Our starting design is a nanobody that sits against a bacterial recombinase family protein, on a largely hydrophobic patch of helices and loops. Structures and binding outcomes alike are computer predictions, not measurements.

The target: MTRDQMKRVLGYVRVSTTEQGDSGAGLEAQRRAIQQRAAERGWQIVAIRQDIGSGRTLNGRHALKQALSELKAHGADGLVVAKLDRLSRSIHDFSGLLEMSRKQGWALVALDFDLDTSTPAGELVANVMASVAQWERRIIGQRTKEGLAVKRAQGVRLGRPRTVPPELEHRIIQRRRAGSSFAAIAAELTTDGIPTPMGGSAWSWATVQRVVRRHLSETVRRR

The starting nanobody: QVQLVESGGGLVQPGGSLRLSCAASGITSSFFFTGWYRQAPGKQRELVARSFGGRLTDYADSVKGRFTISRDNDKSTVYLQMNSLKPEDTAVYYCNIEWTLSDGSGVGNSWGQGTQVTVSS

Backbone model:
Amino acid sequence: MTRDQMKRVLGYVRVSTTEQGDSGAGLEAQRRAIQQRAAERGWQIVAIRQDIGSGRTLNGRHALKQALSELKAHGADGLVVAKLDRLSRSIHDFSGLLEMSRKQGWALVALDFDLDTSTPAGELVANVMASVAQWERRIIGQRTKEGLAVKRAQGVRLGRPRTVPPELEHRIIQRRRAGSSFAAIAAELTTDGIPTPMGGSAWSWATVQRVVRRHLSETVRRR
Amino acid sequence: QVQLVESGGGLVQPGGSLRLSCAASGITSSFFFTGWYRQAPGKQRELVARSFGGRLTDYADSVKGRFTISRDNDKSTVYLQMNSLKPEDTAVYYCNIEWTLSDGSGVGNSWGQGTQVTVSS
């Protein structure tokens, strides 16, 4: 809501078939948690969708798929689950759901973790999660680039990418933090006549993006 | 200000077990990412295990089924239970955590100094 509008939410609950005698109790506990939080926050529950999974079926999480389709069509403002692990089996899968919610404009709420992506704190967590899938790619890509750079330096004398001076890196990061786009930063650097890491005269947005990504990767590794 | 102290490393025979601990101090809010990384001599640092909220986990393929990441809900302590240890698990193990600042203004990130695990007969 623009602060005062009632948020319309879809709930989602799930148990596996291996949760025998507890499956009914587990589903009811999840439903009650969602209903209680909605009452506390003034949310309207559009529906609570339910899946019972089996290790033997291809198991659609048919109800989850239905809920996601409804959210994409703007049938609700958010998806609420009592437990985060009912949505995903891994960090990678969950980061995909978060990216989907951001692109489609709905909130993801997980009660057992106090996650609500419509809040400033929840949005920060979602932004950090968006990069989770890339750390493996960065490590693998770095190994490939390092291998190529070593071959080039040792055998064929190929150029390797120049590192950006610390002062320039700081400038780029400060402009990015101030809200400038990668393209705007690139245009400024080009206008100022600052050479690119490869020695060229024209900065591309992709080159600026790589500087920012490298800075963030370095910060994660430090301490 | 934020400090991480790893412990529980040591020398162990193949097939043995160790439990690493990572005690965090100086954090004023709950952490949301916790992870263990390792670096063997001459190799790049690699992910061993990572957890989001104590609920979602990812493991390196080489340790799946043998290692378990966990945390103490009431304390800022992260654990790595390491079973069926192999000589190739020999490395310095590092703890990493990320947390939201208590005022919601940003995200903190910290690494420990590392603890040595050596698996040899």

Numbering runs sequentially along each chain, not by an antibody scheme. From CDR1, Phe32 and Phe33 together cover target Ile91, Val125, Val128, Met129 and Val132. From CDR2, Phe52 and Leu56 nestle against target Leu84, Ile91 and Phe94. Binder Arg55 forms a salt bridge with target Asp112, and binder Asp58 hydrogen-bonds to the backbone of target Ile91. Each variant is made from the best design so far, which we call the reference.

We begin with N109P in CDR3, which the calculation disfavors. Binder Asn109 has no steady contact to lose, yet the variant cannot be placed reliably. Proline may restrict the loop's backbone, but the contacts do not tell us.

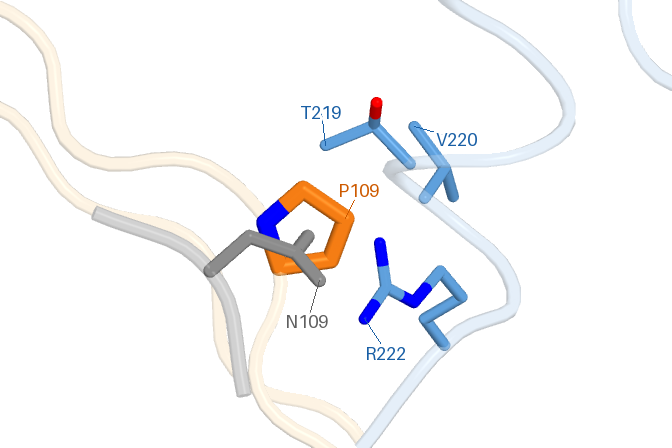
N109P overlaid on the earlier pose near target Thr219, Val220 and Arg222, with the old side chain gray, the new orange and target residues blue. Only one of the repeated predictions is pictured each time, with dashes for its possible hydrogen bonds; a bond that most other predictions lack is treated as absent in the text.

F32Y/F52R/N96Q, one edit in each CDR, is strongly disfavored and has no dependable pose. Binder Asn96 has no steady partner, but both phenylalanines lie on hydrophobic surface. Burying arginine's charge among target Leu84, Ile91 and Phe94 is a likely cost, though the edits are not separated.

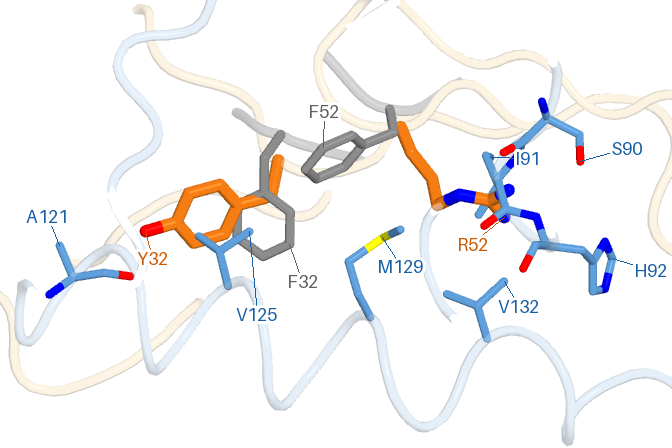
F52R and F32Y overlaid near target Ile91, Val125 and Met129.

The calculation favors R55I/T57A in CDR2, and this becomes the reference. Binder position 55 trades its salt bridge for packing against target Leu84, Asp85 and Phe113. Where binder Thr57 only grazed the target, Ala57 makes a backbone-to-backbone hydrogen bond with target Arg89. The pose shifts, and binder Val107 leaves target Val128. Covering nonpolar surface may be worth more here than pairing charges.

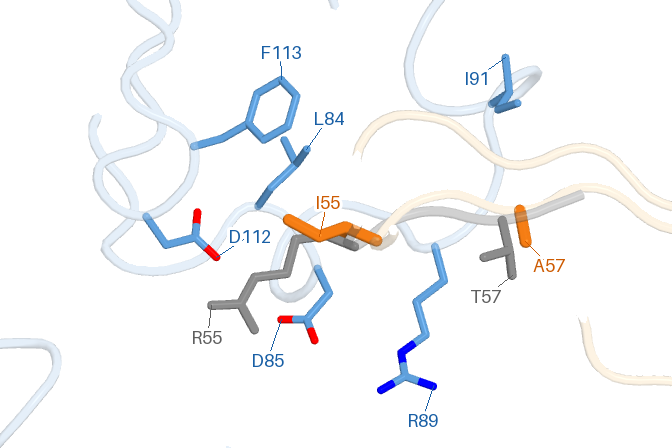
R55I and T57A with target Leu84, Arg89, Asp112 and Phe113.

F33S/I55R/D58I is heavily disfavored. Serine removes the CDR1 ring covering target Ile91, Met129 and Val132, and arginine undoes the new isoleucine. Isoleucine at binder position 58 cannot supply aspartate's hydrogen bonds to target Ser90, Ile91 and His92. No reliable pose emerges, and any of these losses could contribute.

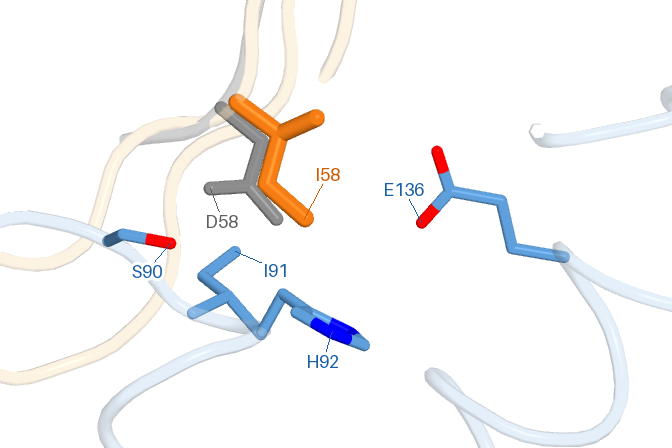
D58I overlaid near target Ser90, Ile91 and His92.

With R50K/F52N/D58N, all in CDR2, the design is again strongly disfavored, and its placement is uncertain. Lysine keeps the charge beside target Ile91, and Asn58 keeps the binder's shape while dropping a charge. The sharpest change swaps binder Phe52 for a small amide, probably a poor match for target Phe113, Val125 and Met129.

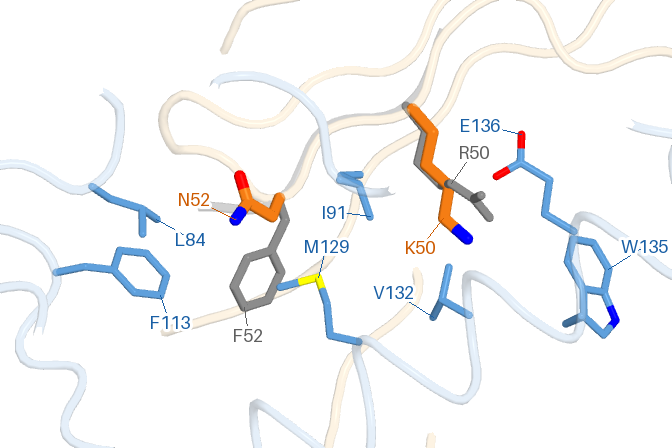
F52N and R50K overlaid near target Ile91, Phe113, Met129 and Glu136.

The calculation also disfavors L56T/D58G by a wide margin, finding no settled pose. Threonine has less reach than binder Leu56 toward target Leu84 and Phe94. Glycine deletes the side chain that hydrogen-bonds around target Ser90 and may loosen CDR2.

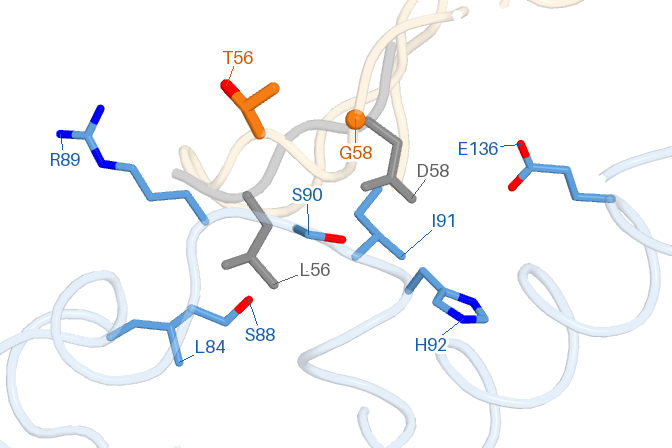
L56T and D58G overlaid near target Leu84, Ser90 and Ile91.

I55F/D58A/T100F comes out strongly disfavored, without a trustworthy pose. Bulky rings replace binder Ile55, beside target Phe113, and CDR3's Thr100, which rests on target Val128. Crowding is possible, but the hydrogen bonds of binder Asp58 are again removed, making that loss a recurring suspect.

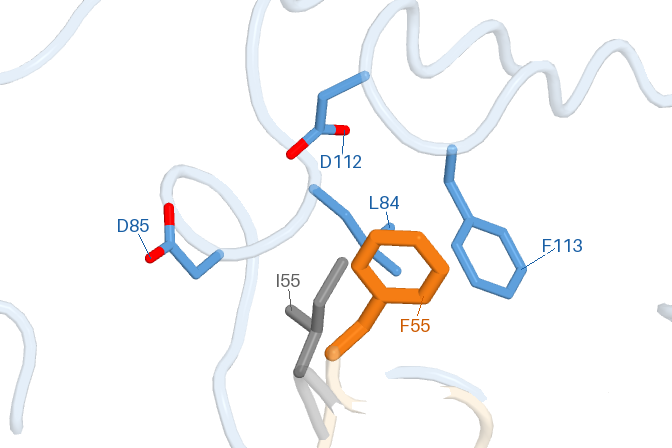
I55F overlaid near target Leu84, Asp85 and Phe113.

G53L/E98F/S105G is favored by the calculation, and all three edits carry forward. In CDR2, Leu53 packs against target Phe113, which glycine only brushed. In CDR3, Glu98 hardly reached the target, whereas Phe98 lies against target Val128, Trp135 and Thr191, a surface that plausibly suits a ring better than a charge. Binder Gly105 makes a backbone hydrogen bond with target Trp205, where serine had no steady contact.

The pose shifts too. Binder Phe32 gains packing as Phe31 and Phe33 give some up, and framework Tyr37 hydrogen-bonds to target Glu136. We cannot credit any one edit.

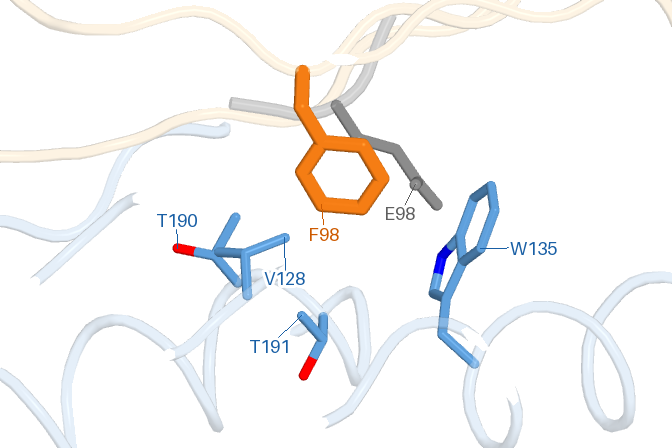
E98F with target Val128, Trp135 and Thr191, the old binder overlaid on the new pose.

V107L, in CDR3, is sharply disfavored. In the reference, binder Val107 fits against target Leu124 and Thr190, while its backbone hydrogen-bonds to target Thr190 and Trp203. Leucine loses all of this and touches target Val128 instead. The shifted pose gains some contacts, but binder Phe32 and Tyr37 lose packing. This site seems to need valine's compact, beta-branched shape, which also suits an extended backbone.

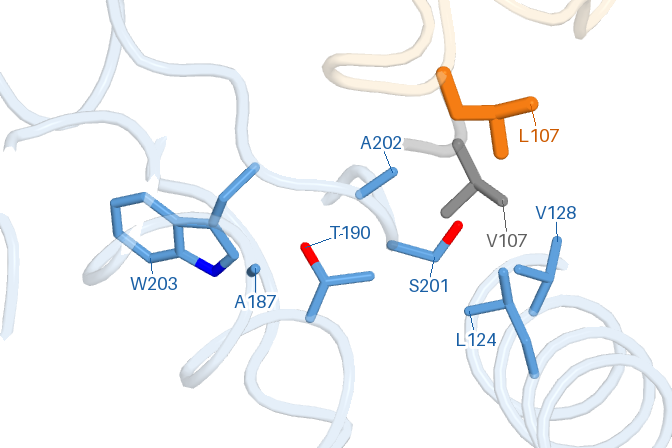
V107L with target Leu124, Val128, Thr190 and Trp203.

For L53I/D58L/G106L, the verdict is strongly disfavored, with no reliable placement. Isoleucine moves the branch point beside target Phe113, and leucine removes the binder's carboxylate near target Ile91. Binder Gly106 lightly touches target Leu124, Trp203 and Ser204, so a large side chain there might disrupt the neighboring backbone bonds.

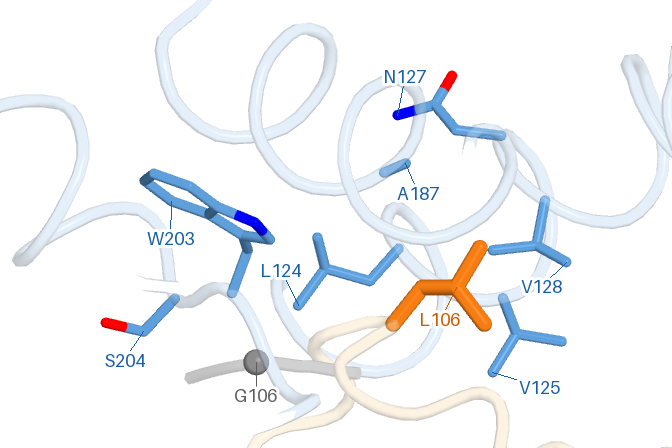
G106L overlaid near target Leu124, Trp203 and Ser204.

F33L, in CDR1, is strongly favored and becomes the reference. Leucine keeps the ring's contacts with target Met129 and Val132 but lets go of target Ile91. Meanwhile, binder Phe32 reaches target Met129, and binder Asp58 regains its hydrogen bond to the backbone of target Ile91. This edit stands alone, so it earns the credit. Perhaps a smaller hydrophobic side chain lets its neighbors settle closer.

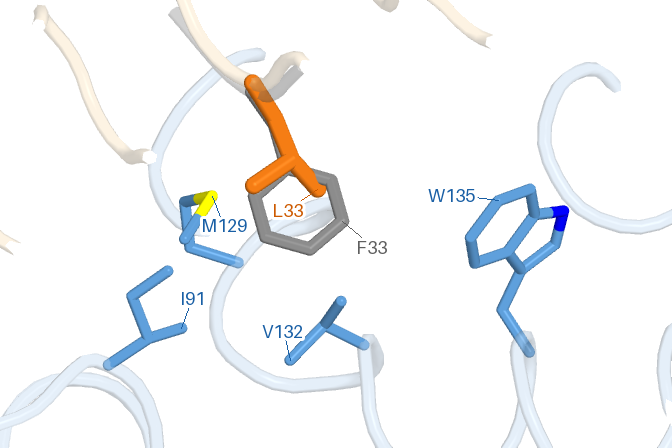
F33L with target Ile91, Met129 and Val132.

The calculation is indifferent to S102P, so the reference stays. Neither serine nor proline at this CDR3 position holds a steady target contact, and the loop apparently tolerates the added rigidity.

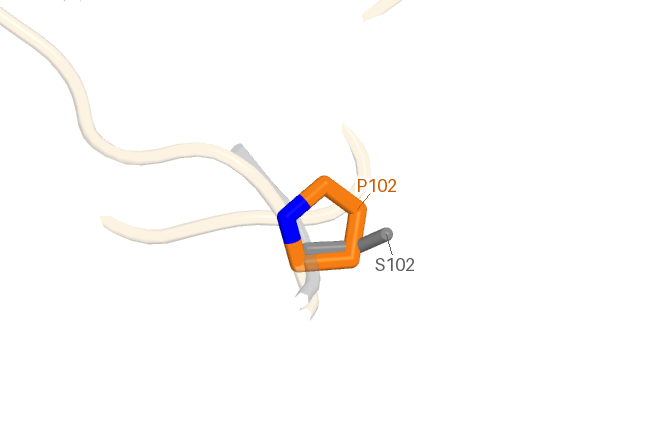
S102P, with no target residue close enough to draw.

A57T is likewise neither favored nor disfavored, and alanine stays. Binder Ala57 now only skims target Ile91, and threonine makes no lasting contact. This reversal hints that R55I drove the earlier gain, although the pose has changed since then.

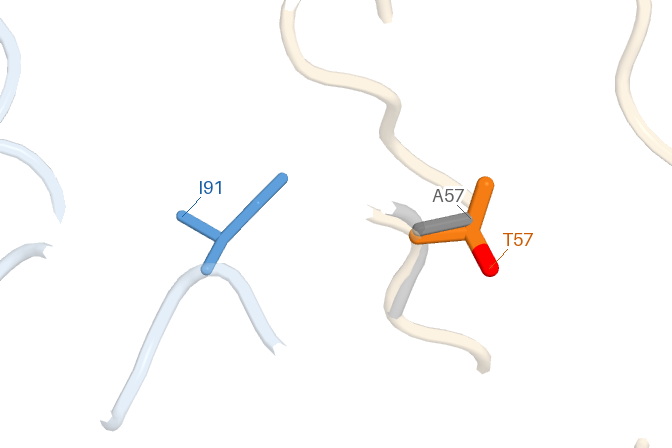
A57T beside target Ile91.

F32W/L33E/G104V is disfavored by a large margin. Binder Trp32 loses phenylalanine's hold on target Val125, Val128 and Met129, while binder Glu33 keeps only target Val132. In CDR3, Val104 loses glycine's faint contacts with target Ala121 and Leu124. The pose shifts, adding CDR2 hydrogen bonds but pulling binder Phe52 off target Leu84 and Phe94. Extra bulk and charge probably suit this nonpolar helix poorly.

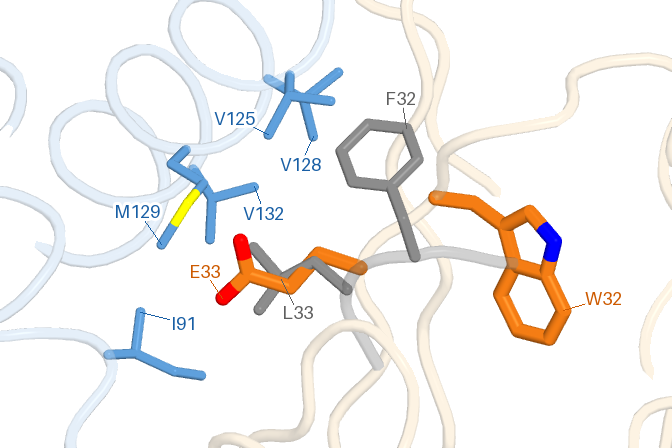
L33E and F32W with target Val125, Val128, Met129 and Val132.

The calculation strongly disfavors R50V/F52Y/F98H, and no dependable pose remains. Valine cannot keep the salt bridge that binder Arg50 now makes with target Glu136. Tyrosine brings a hydroxyl to the hydrophobic patch around target Ile91, and histidine offers target Trp135 a smaller, more polar ring. Each is a plausible cost.

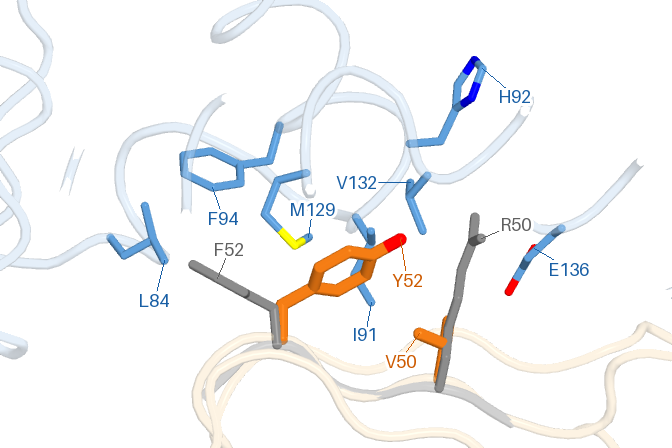
F52Y and R50V overlaid near target Ile91, Phe94 and Glu136.

The best design overall therefore carries F33L/G53L/R55I/T57A/E98F/S105G. The calculation strongly favors it over the start, and its interface is predicted with confidence.

Its sequence: QVQLVESGGGLVQPGGSLRLSCAASGITSSFFLTGWYRQAPGKQRELVARSFLGILADYADSVKGRFTISRDNDKSTVYLQMNSLKPEDTAVYYCNIFWTLSDGGGVGNSWGQGTQVTVSS

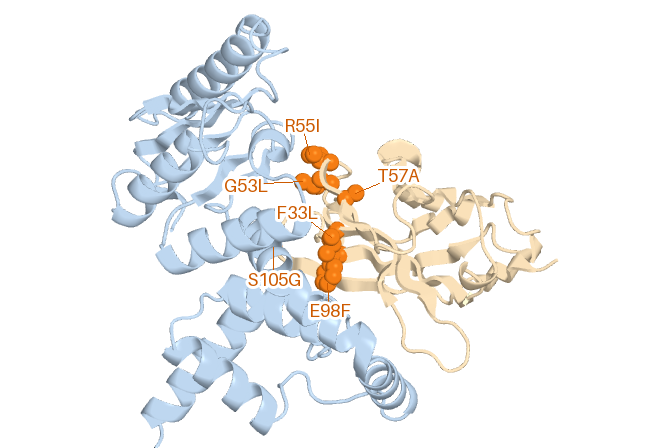
The whole final complex, target pale blue and binder pale orange, with side chains that differ from the start as orange spheres.

So what does this target want? The predictions favor well-fitted hydrophobic side chains. Binder Phe32 and Leu33 cover the target helix from Val125 to Val132, binder Phe52 and Leu56 meet target Leu84, Ile91 and Phe94, and binder Leu53 and Ile55 share target Phe113. Binder Phe98 joins framework Tyr37 and Trp111 around target Trp135.

They also favor keeping the polar anchors: binder Asp58 at the backbone of target Ile91, binder Arg50 and Tyr37 at target Glu136, and the backbones of binder Gly105 and Val107 at target Trp205 and Trp203.

The clearest evidence, from single edits, supports leucine over phenylalanine at binder position 33, valine over leucine at 107, and no proline at 109. Combined edits suggest, less directly, avoiding polar or charged side chains at 33 and 52, larger rings at 32, and replacement of Asp58.